Q: The target is large ribosomal subunit protein uL14: MAAARGRGGQVGTKAKVSLGLPVGAVMNCADNSGAKNLYTIACFGIKGHLSKLPSASIGDMILCSVKKGSPKLRKKVLQAIVIRQRRPWRRRDGVFIYFEDNAGVIANPKGEMKGSQITGPVAKECADIWPKVASNAGSVV

The starting nanobody, numbered sequentially like the target, is: QVQLQESGGGLVQAGGSLRLSCAVSGIPISKYMLYWYRQAPGKQRELVAIIITGNLTYYADSAKGRFTISRDNTKNTVYLQMDNLKPEDTAVYYCNADEVYDDYWGQGTQVTVSS

Predicted starting complex, target first:
Amino acid sequence: MAAARGRGGQVGTKAKVSLGLPVGAVMNCADNSGAKNLYTIACFGIKGHLSKLPSASIGDMILCSVKKGSPKLRKKVLQAIVIRQRRPWRRRDGVFIYFEDNAGVIANPKGEMKGSQITGPVAKECADIWPKVASNAGSVV
Amino acid sequence: QVQLQESGGGLVQAGGSLRLSCAVSGIPISKYMLYWYRQAPGKQRELVAIIITGNLTYYADSAKGRFTISRDNTKNTVYLQMDNLKPEDTAVYYCNADEVYDDYWGQGTQVTVSS
């Protein structure tokens, strides 16, 4: 993941970027795996000190459980990638962007998705990091 | 031909310790999420511990502070160190390796904690 975001992270925040998804947050599941939502159990450690905080942002992997969805998926603790967040963040061109929801897709450590389709847009920051997610995206914003 | 074989279970007195092992063949454990679950008679199977990439771990509340999951990628083996055992820990313990739609489970090892 090292160079995917072009710089890596200063601690504590990517300066003014707020983490949108604390532990305990529920987000939509945007794939067609059968899960309807994802409950954030832990934020998977990635570069930058933000993995020490119990929060995640666009493009992060999380450990999650399914609270609504198919019974098979509700019996498991799974990994997911965050593809949208409500909390605004600033892009390098100075534009602030946000989505109307928080959403993730179920994926393995390699970024291979459980589903084959994604409902709604995928943030460009996520698509740049995760090619398999990008290939299943109908739109990238 | 993926096989997960648990061992190390048995009878132990309350307050004692056991170390469970899960020998894995047919897949490299370094590429999988690795789990310990347990199931007591008449109860649903429940999560005990997870180890993901490297040494990143997660524990169910009932196991925190007493159990430690670890792995040895060169031996392709997953471990569960269980300390300060309680009668409530009595269950069959299962090792699980999971990748998206591929679930691999061991046959389980019995742990019995006597008071």

A: All structures and binding changes here come from computed predictions for each variant, not from measurements.

Q: What do E to N at position 99 and V to L at position 100 of the binder do?

A: They bring a large predicted gain, and this mutant becomes the running best. In CDR3, N99 gives up a hydrogen bond to target N108 but removes a negative charge near target E112. L100 keeps valine's contacts with target N108 and K114 and also reaches A107 and M113. Less repulsion, fuller packing or both may be responsible.

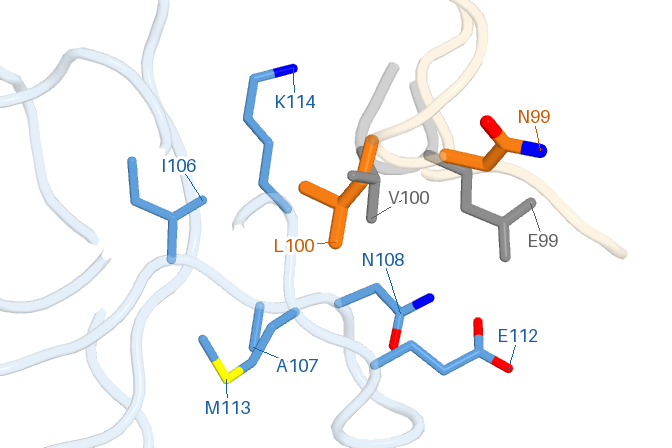
E to N at position 99 and V to L at position 100 near target N108, E112 and M113, with old side chains gray, new ones orange and target residues blue. In every panel, a dashed line is a polar contact in that particular model; some don't hold up in repeat predictions, and the text doesn't count them.

Q: How about I to V at position 52 with L to F at position 56?

A: The modelled interface deteriorates sharply. In CDR2, the shorter V52 keeps target P109 but loses F44 and Q79, while F56 trades target L50 for H49. Binder T53 also leaves target P109. The running best stands.

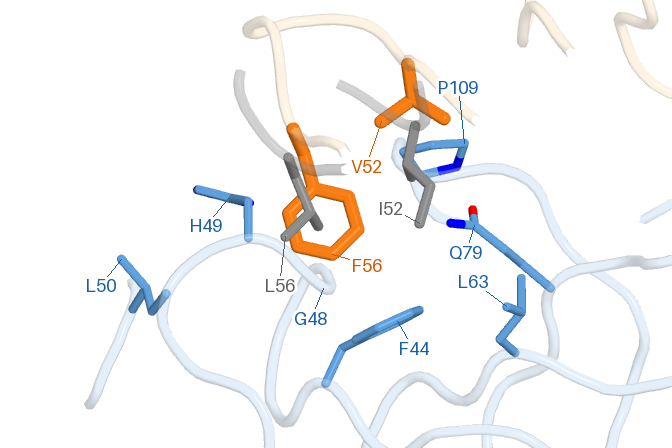
I to V at position 52 and L to F at position 56, with target F44, Q79 and P109.

Q: And those same two edits plus K to D at position 31?

A: This mutant comes out ahead in the prediction, so all three edits carry forward. In CDR1, D31 meets target K110, where lysine had no steady partner. The pose shifts: V52 lies against target F44 and Q79, F56 against target A42, F44 and K52, and binder N96 and N99 gain hydrogen bonds to target K76 and N108, respectively. Only position 31 separates this from the previous mutant, suggesting that an acid suits the neighborhood of target K110 better than another lysine.

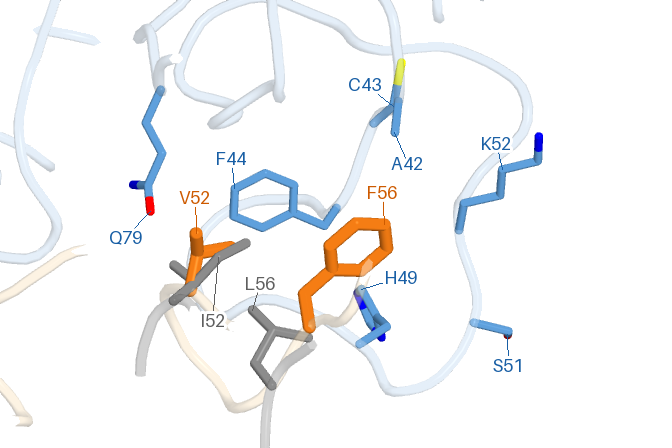
I to V at position 52 and L to F at position 56, with target A42, F44, K52 and Q79.

Q: What about V to I at position 52 and Y to F at position 101?

A: The predicted effect is negative, and neither edit is kept. I52 retains target Q79 but loses F44. F101 still rests on target E112 but, lacking the hydroxyl, drops the hydrogen bond to the backbone of target M113. Either loss could matter.

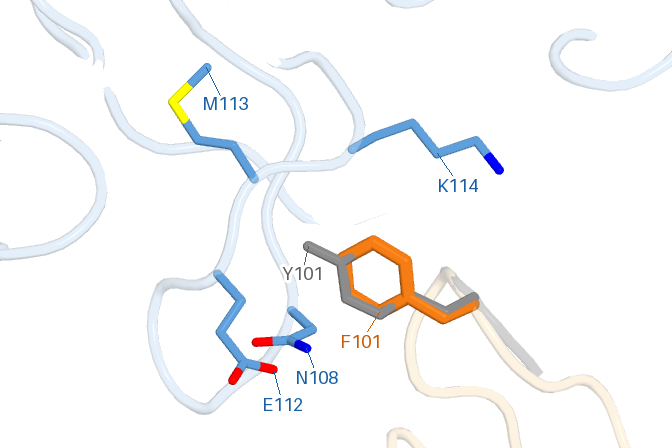
Y to F at position 101, with target E112 and M113.

Q: What follows from Y to F at position 35 and T to N at position 53?

A: A large predicted loss. Y35 packs against target K76 and hydrogen-bonds to the backbone of V77, whereas F35 only grazes V77. N53 exchanges threonine's contact with target K47 and hydrogen bond to Q79 for a contact with G48. The missing hydrogen bonds are a plausible cause.

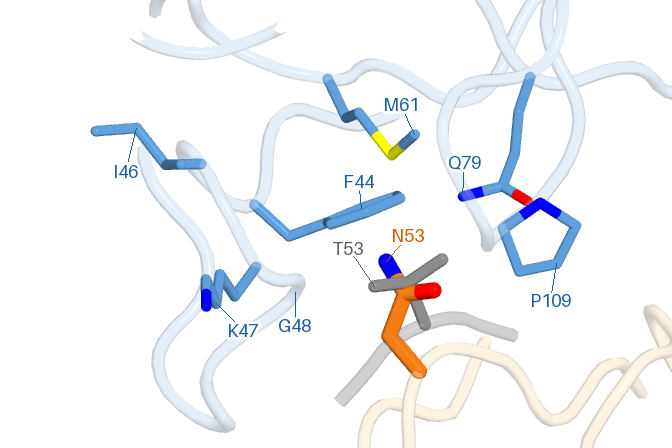
T to N at position 53, with target K47, G48 and Q79.

Q: Suppose T to N at position 53 comes with D to L at position 98?

A: Predicted affinity is much lower. N53 again lacks the bond to target Q79, and the uncharged L98 cannot form aspartate's salt bridge with target K76. Their shares of the loss cannot be separated.

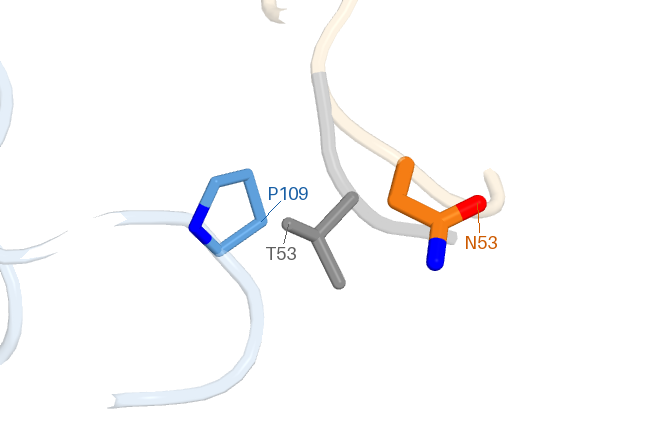
T to N at position 53 near target P109, with the old binder laid onto the new pose.

Q: How do I to L at position 50 and N to G at position 55 fare?

A: They fall far behind in the prediction. The edited residues' contacts do not explain it: L50 touches target L63 and V77 as isoleucine does, and position 55 has no steady partner either way. Elsewhere, binder D31, V52 and F56 each lose a contact, perhaps because CDR2 settles differently.

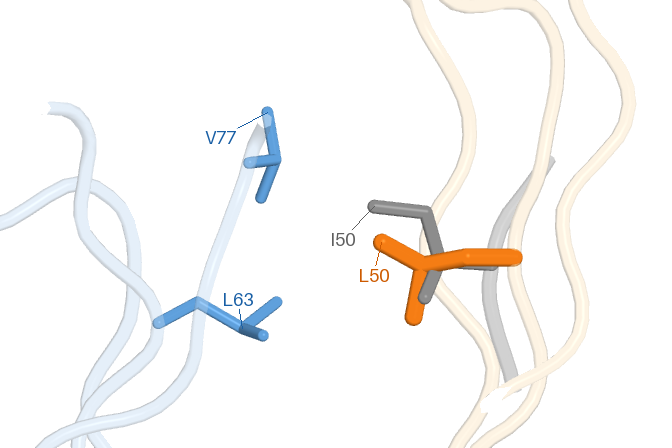
I to L at position 50, with target L63 and V77.

Q: What about D to K at position 31, V to I at position 52 and T to G at position 53?

A: The predicted effect is strongly negative. K31 loses target K110, consistent with like charges repelling. I52 keeps target F44 but not Q79, and G53, with no side chain, holds none of threonine's contacts.

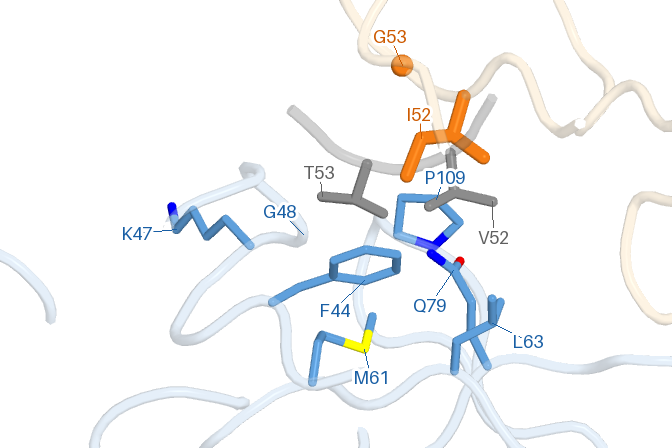
V to I at position 52 and T to G at position 53, with target F44, K47 and Q79.

Q: And T to L at position 53 with F to W at position 56?

A: The modelled interface deteriorates greatly. L53 moves to target P109 and K110, abandoning the Q79 hydrogen bond. W56 keeps target A42 and F44 but loses K52, and binder N99 loses its backbone bond to target N108. The larger side chains may fit this surface poorly.

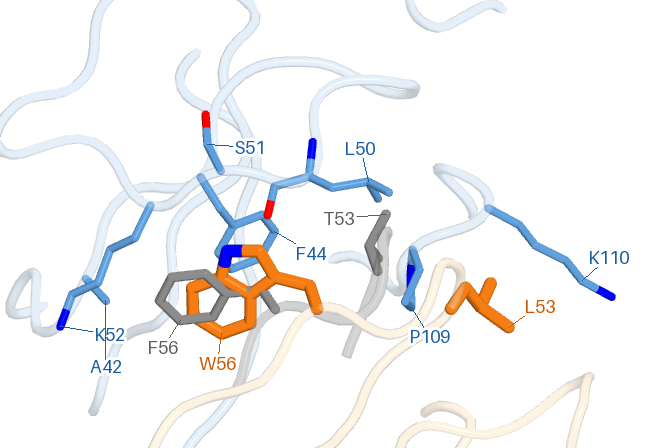
T to L at position 53 and F to W at position 56, with target F44, K52 and P109.

Q: What happens with Y to W at position 35, F to M at position 56 and Y to M at position 58?

A: The predicted loss is large. The old rings contact target K76 and V77 from position 35, A42, F44 and K52 from 56, and I41 and L63 from 58. The mutant cannot be placed reliably on the target, so its contacts are unknown.

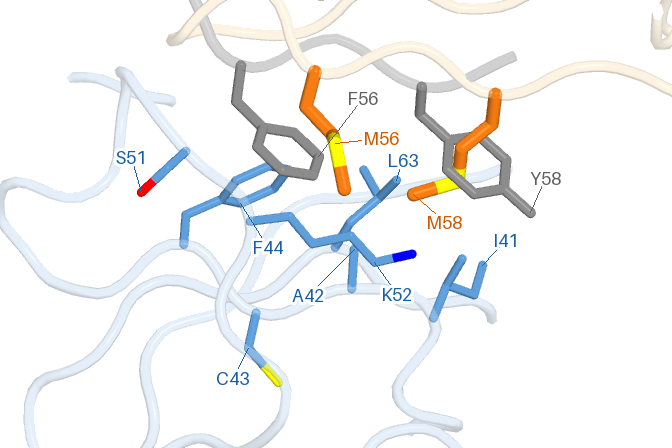
F to M at position 56 and Y to M at position 58, with target I41, F44 and L63.

Q: How about T to A at position 53, G to F at position 54 and Y to F at position 101?

A: Predicted affinity is higher, making this the running best. A53 bonds to target Q79 through its backbone and touches P109. F54 replaces glycine's backbone bond to target K47 with a ring against the hydrophobic F44 and I46, and binder V52 gains target L63. F101 again loses the bond to target M113. The new CDR2 packing plausibly outweighs the lost bonds, though no edit is isolated.

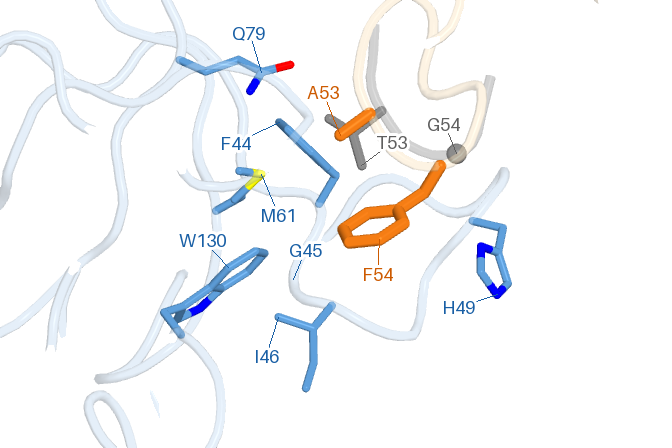
T to A at position 53 and G to F at position 54, with target F44, I46 and Q79.

Q: From there, what do Y to D at position 35, I to V at position 50 and F to L at position 56 do?

A: The mutant comes out behind in the prediction. D35 only brushes target K76 and V77, without tyrosine's hydrogen bond. V50 switches from target V77 to L63, and L56 keeps target F44 but exchanges A42 and K52 for G48. These smaller side chains may lack the necessary reach.

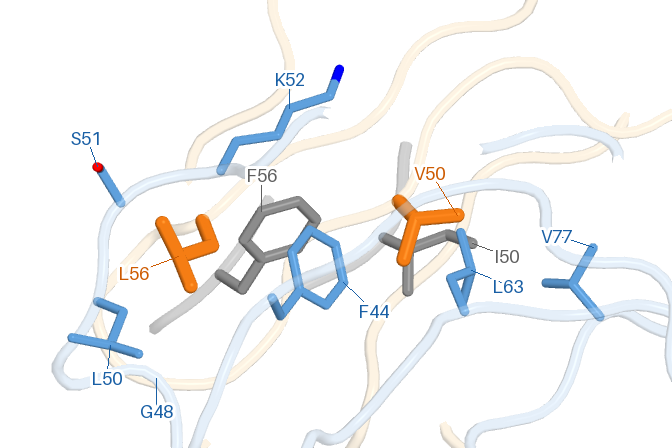
I to V at position 50 and F to L at position 56, with target F44, L63 and V77.

Q: And F to L at position 54, Y to W at position 58 and N to Q at position 99?

A: Predicted affinity is far lower. L54 loses target F44 and I46, and Q99 no longer makes the backbone bond to target N108. W58 keeps tyrosine's partners, target I41 and L63, so the contacts point more toward the other two edits.

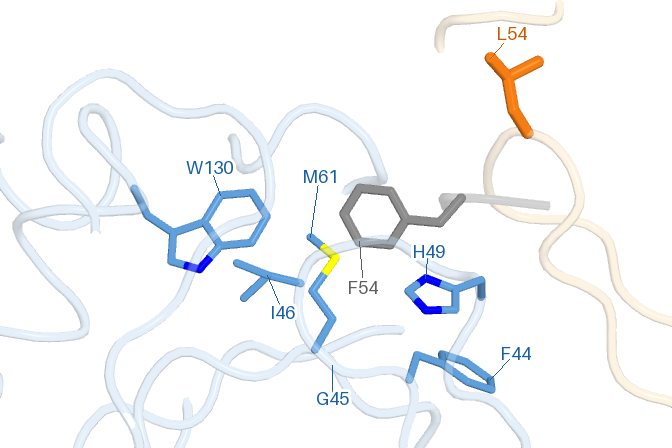
F to L at position 54, with target F44 and I46.

Q: What about P to T at position 28, L to M at position 34 and N to D at position 99?

A: The modelled interface is essentially unchanged, and the running best stays. Positions 28 and 34 have no steady target contact before or after. D99 preserves the bond to target N108, which uses the binder's backbone, so an acid seems tolerable here.

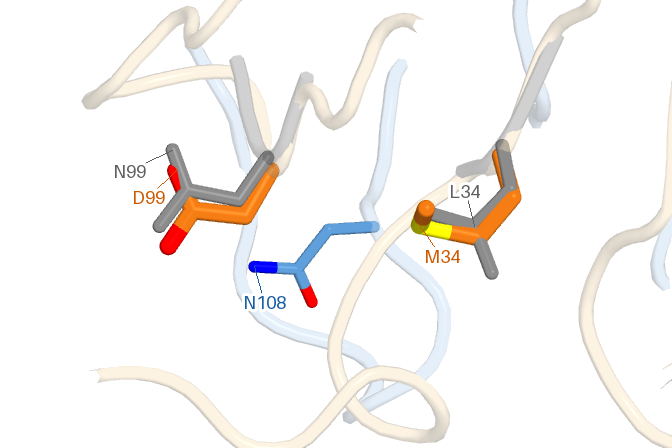
L to M at position 34 and N to D at position 99, with target N108.

Q: What comes of A to N at position 53 and F to Q at position 101?

A: A predicted loss. N53 hydrogen-bonds to target Q79 and the backbone of P109, but Q101 leaves target E112, binder V52 loses target L63, and binder F54 loses target F44. The added polar bonding apparently does not repay the lost packing.

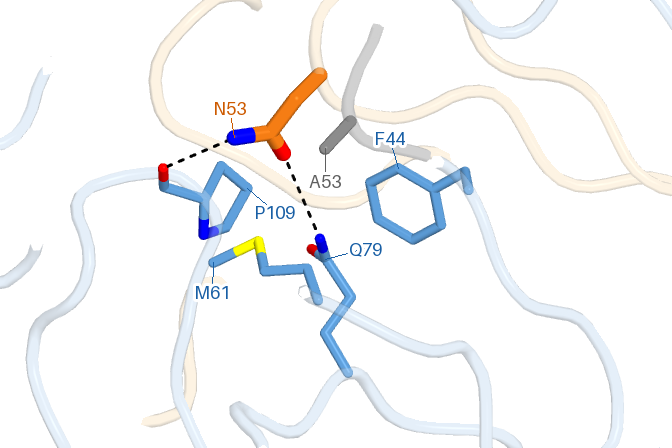
A to N at position 53, with target F44, Q79 and P109.

Q: How do M to F at position 33, A to F at position 53 and F to M at position 56 fare?

A: They come out far behind in the prediction. F33 trades target L78 for N108, F53 loses the backbone bond to target Q79, and M56 retains only target F44. Binder F54 also slips off target I46, so the added rings may displace the loop.

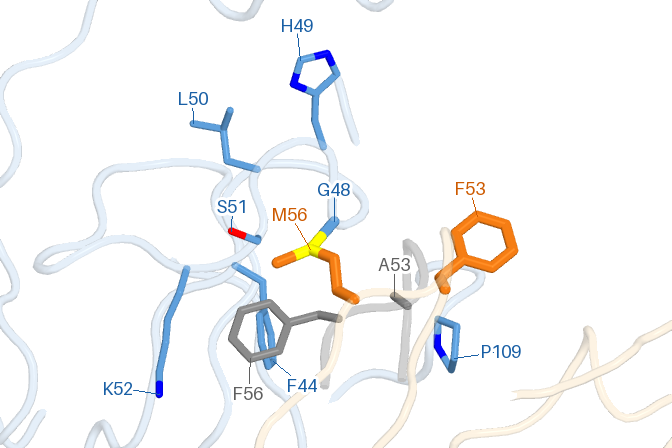
A to F at position 53 and F to M at position 56, with target F44, K52 and P109.

Q: And D to Y at position 31, F to M at position 54 and N to K at position 55?

A: The predicted effect is strongly negative. Y31 still touches target K110, but without a complementary charge. M54 loses target F44 and I46, K55 loses a faint contact with target H49, and binder A53 parts from target Q79 and P109. Like leucine, methionine may be a poor substitute for the ring at position 54.

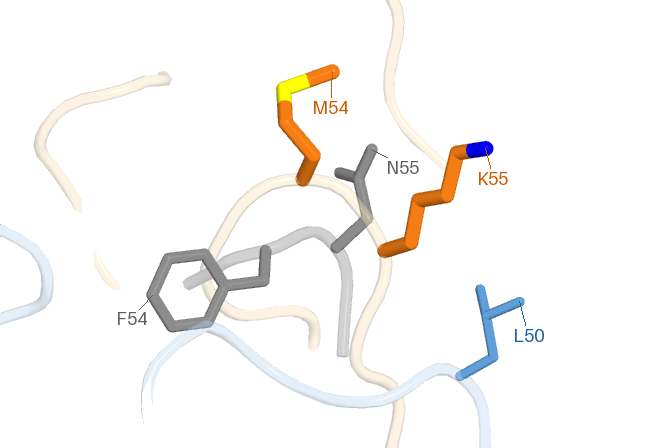
F to M at position 54 and N to K at position 55 near target L50, with the old binder laid onto the new pose.

Q: Which design is best overall?

A: The one carrying D31, V52, A53, F54, F56, N99, L100 and F101, a large predicted gain over the start with a confidently modelled interface: QVQLQESGGGLVQAGGSLRLSCAVSGIPISDYMLYWYRQAPGKQRELVAIIVAFNFTYYADSAKGRFTISRDNTKNTVYLQMDNLKPEDTAVYYCNADNLFDDYWGQGTQVTVSS

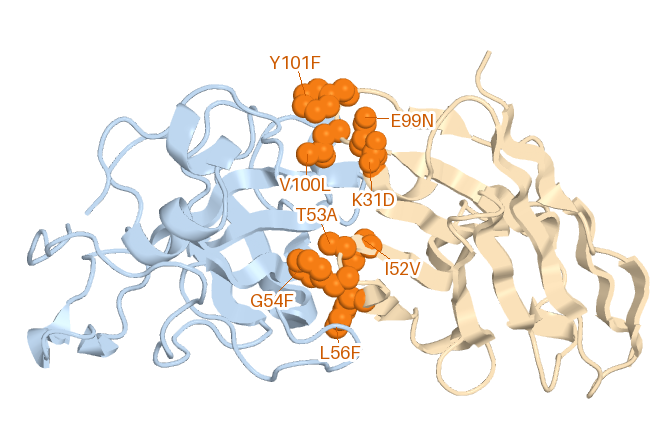
The final complex, with the target pale blue, the binder pale orange and side chains that differ from the start as orange spheres.

Q: What does this target want from a binder?

A: The predictions favor hydrophobic cover around target F44, I46 and L63, supplied by binder V52 and the rings of F54, F56 and Y58. They favor a small residue at binder position 53, alanine or threonine, that hydrogen-bonds to target Q79, with binder M33 packing nearby. Target K76 takes salt bridges from binder D98 and D103 and a hydrogen bond from N96, while binder Y35 bonds to the backbone of target V77. Binder D31 suits target K110, L100 lies along target I106 to N108 and K114, and either N or D serves at binder position 99.

The predictions disfavor lysine at binder position 31, glycine or larger side chains at 53, replacing the rings at 35, 54 or 56, and removing the acid at 98. Most of these edits come in combination, so the preferences at single positions remain inferences.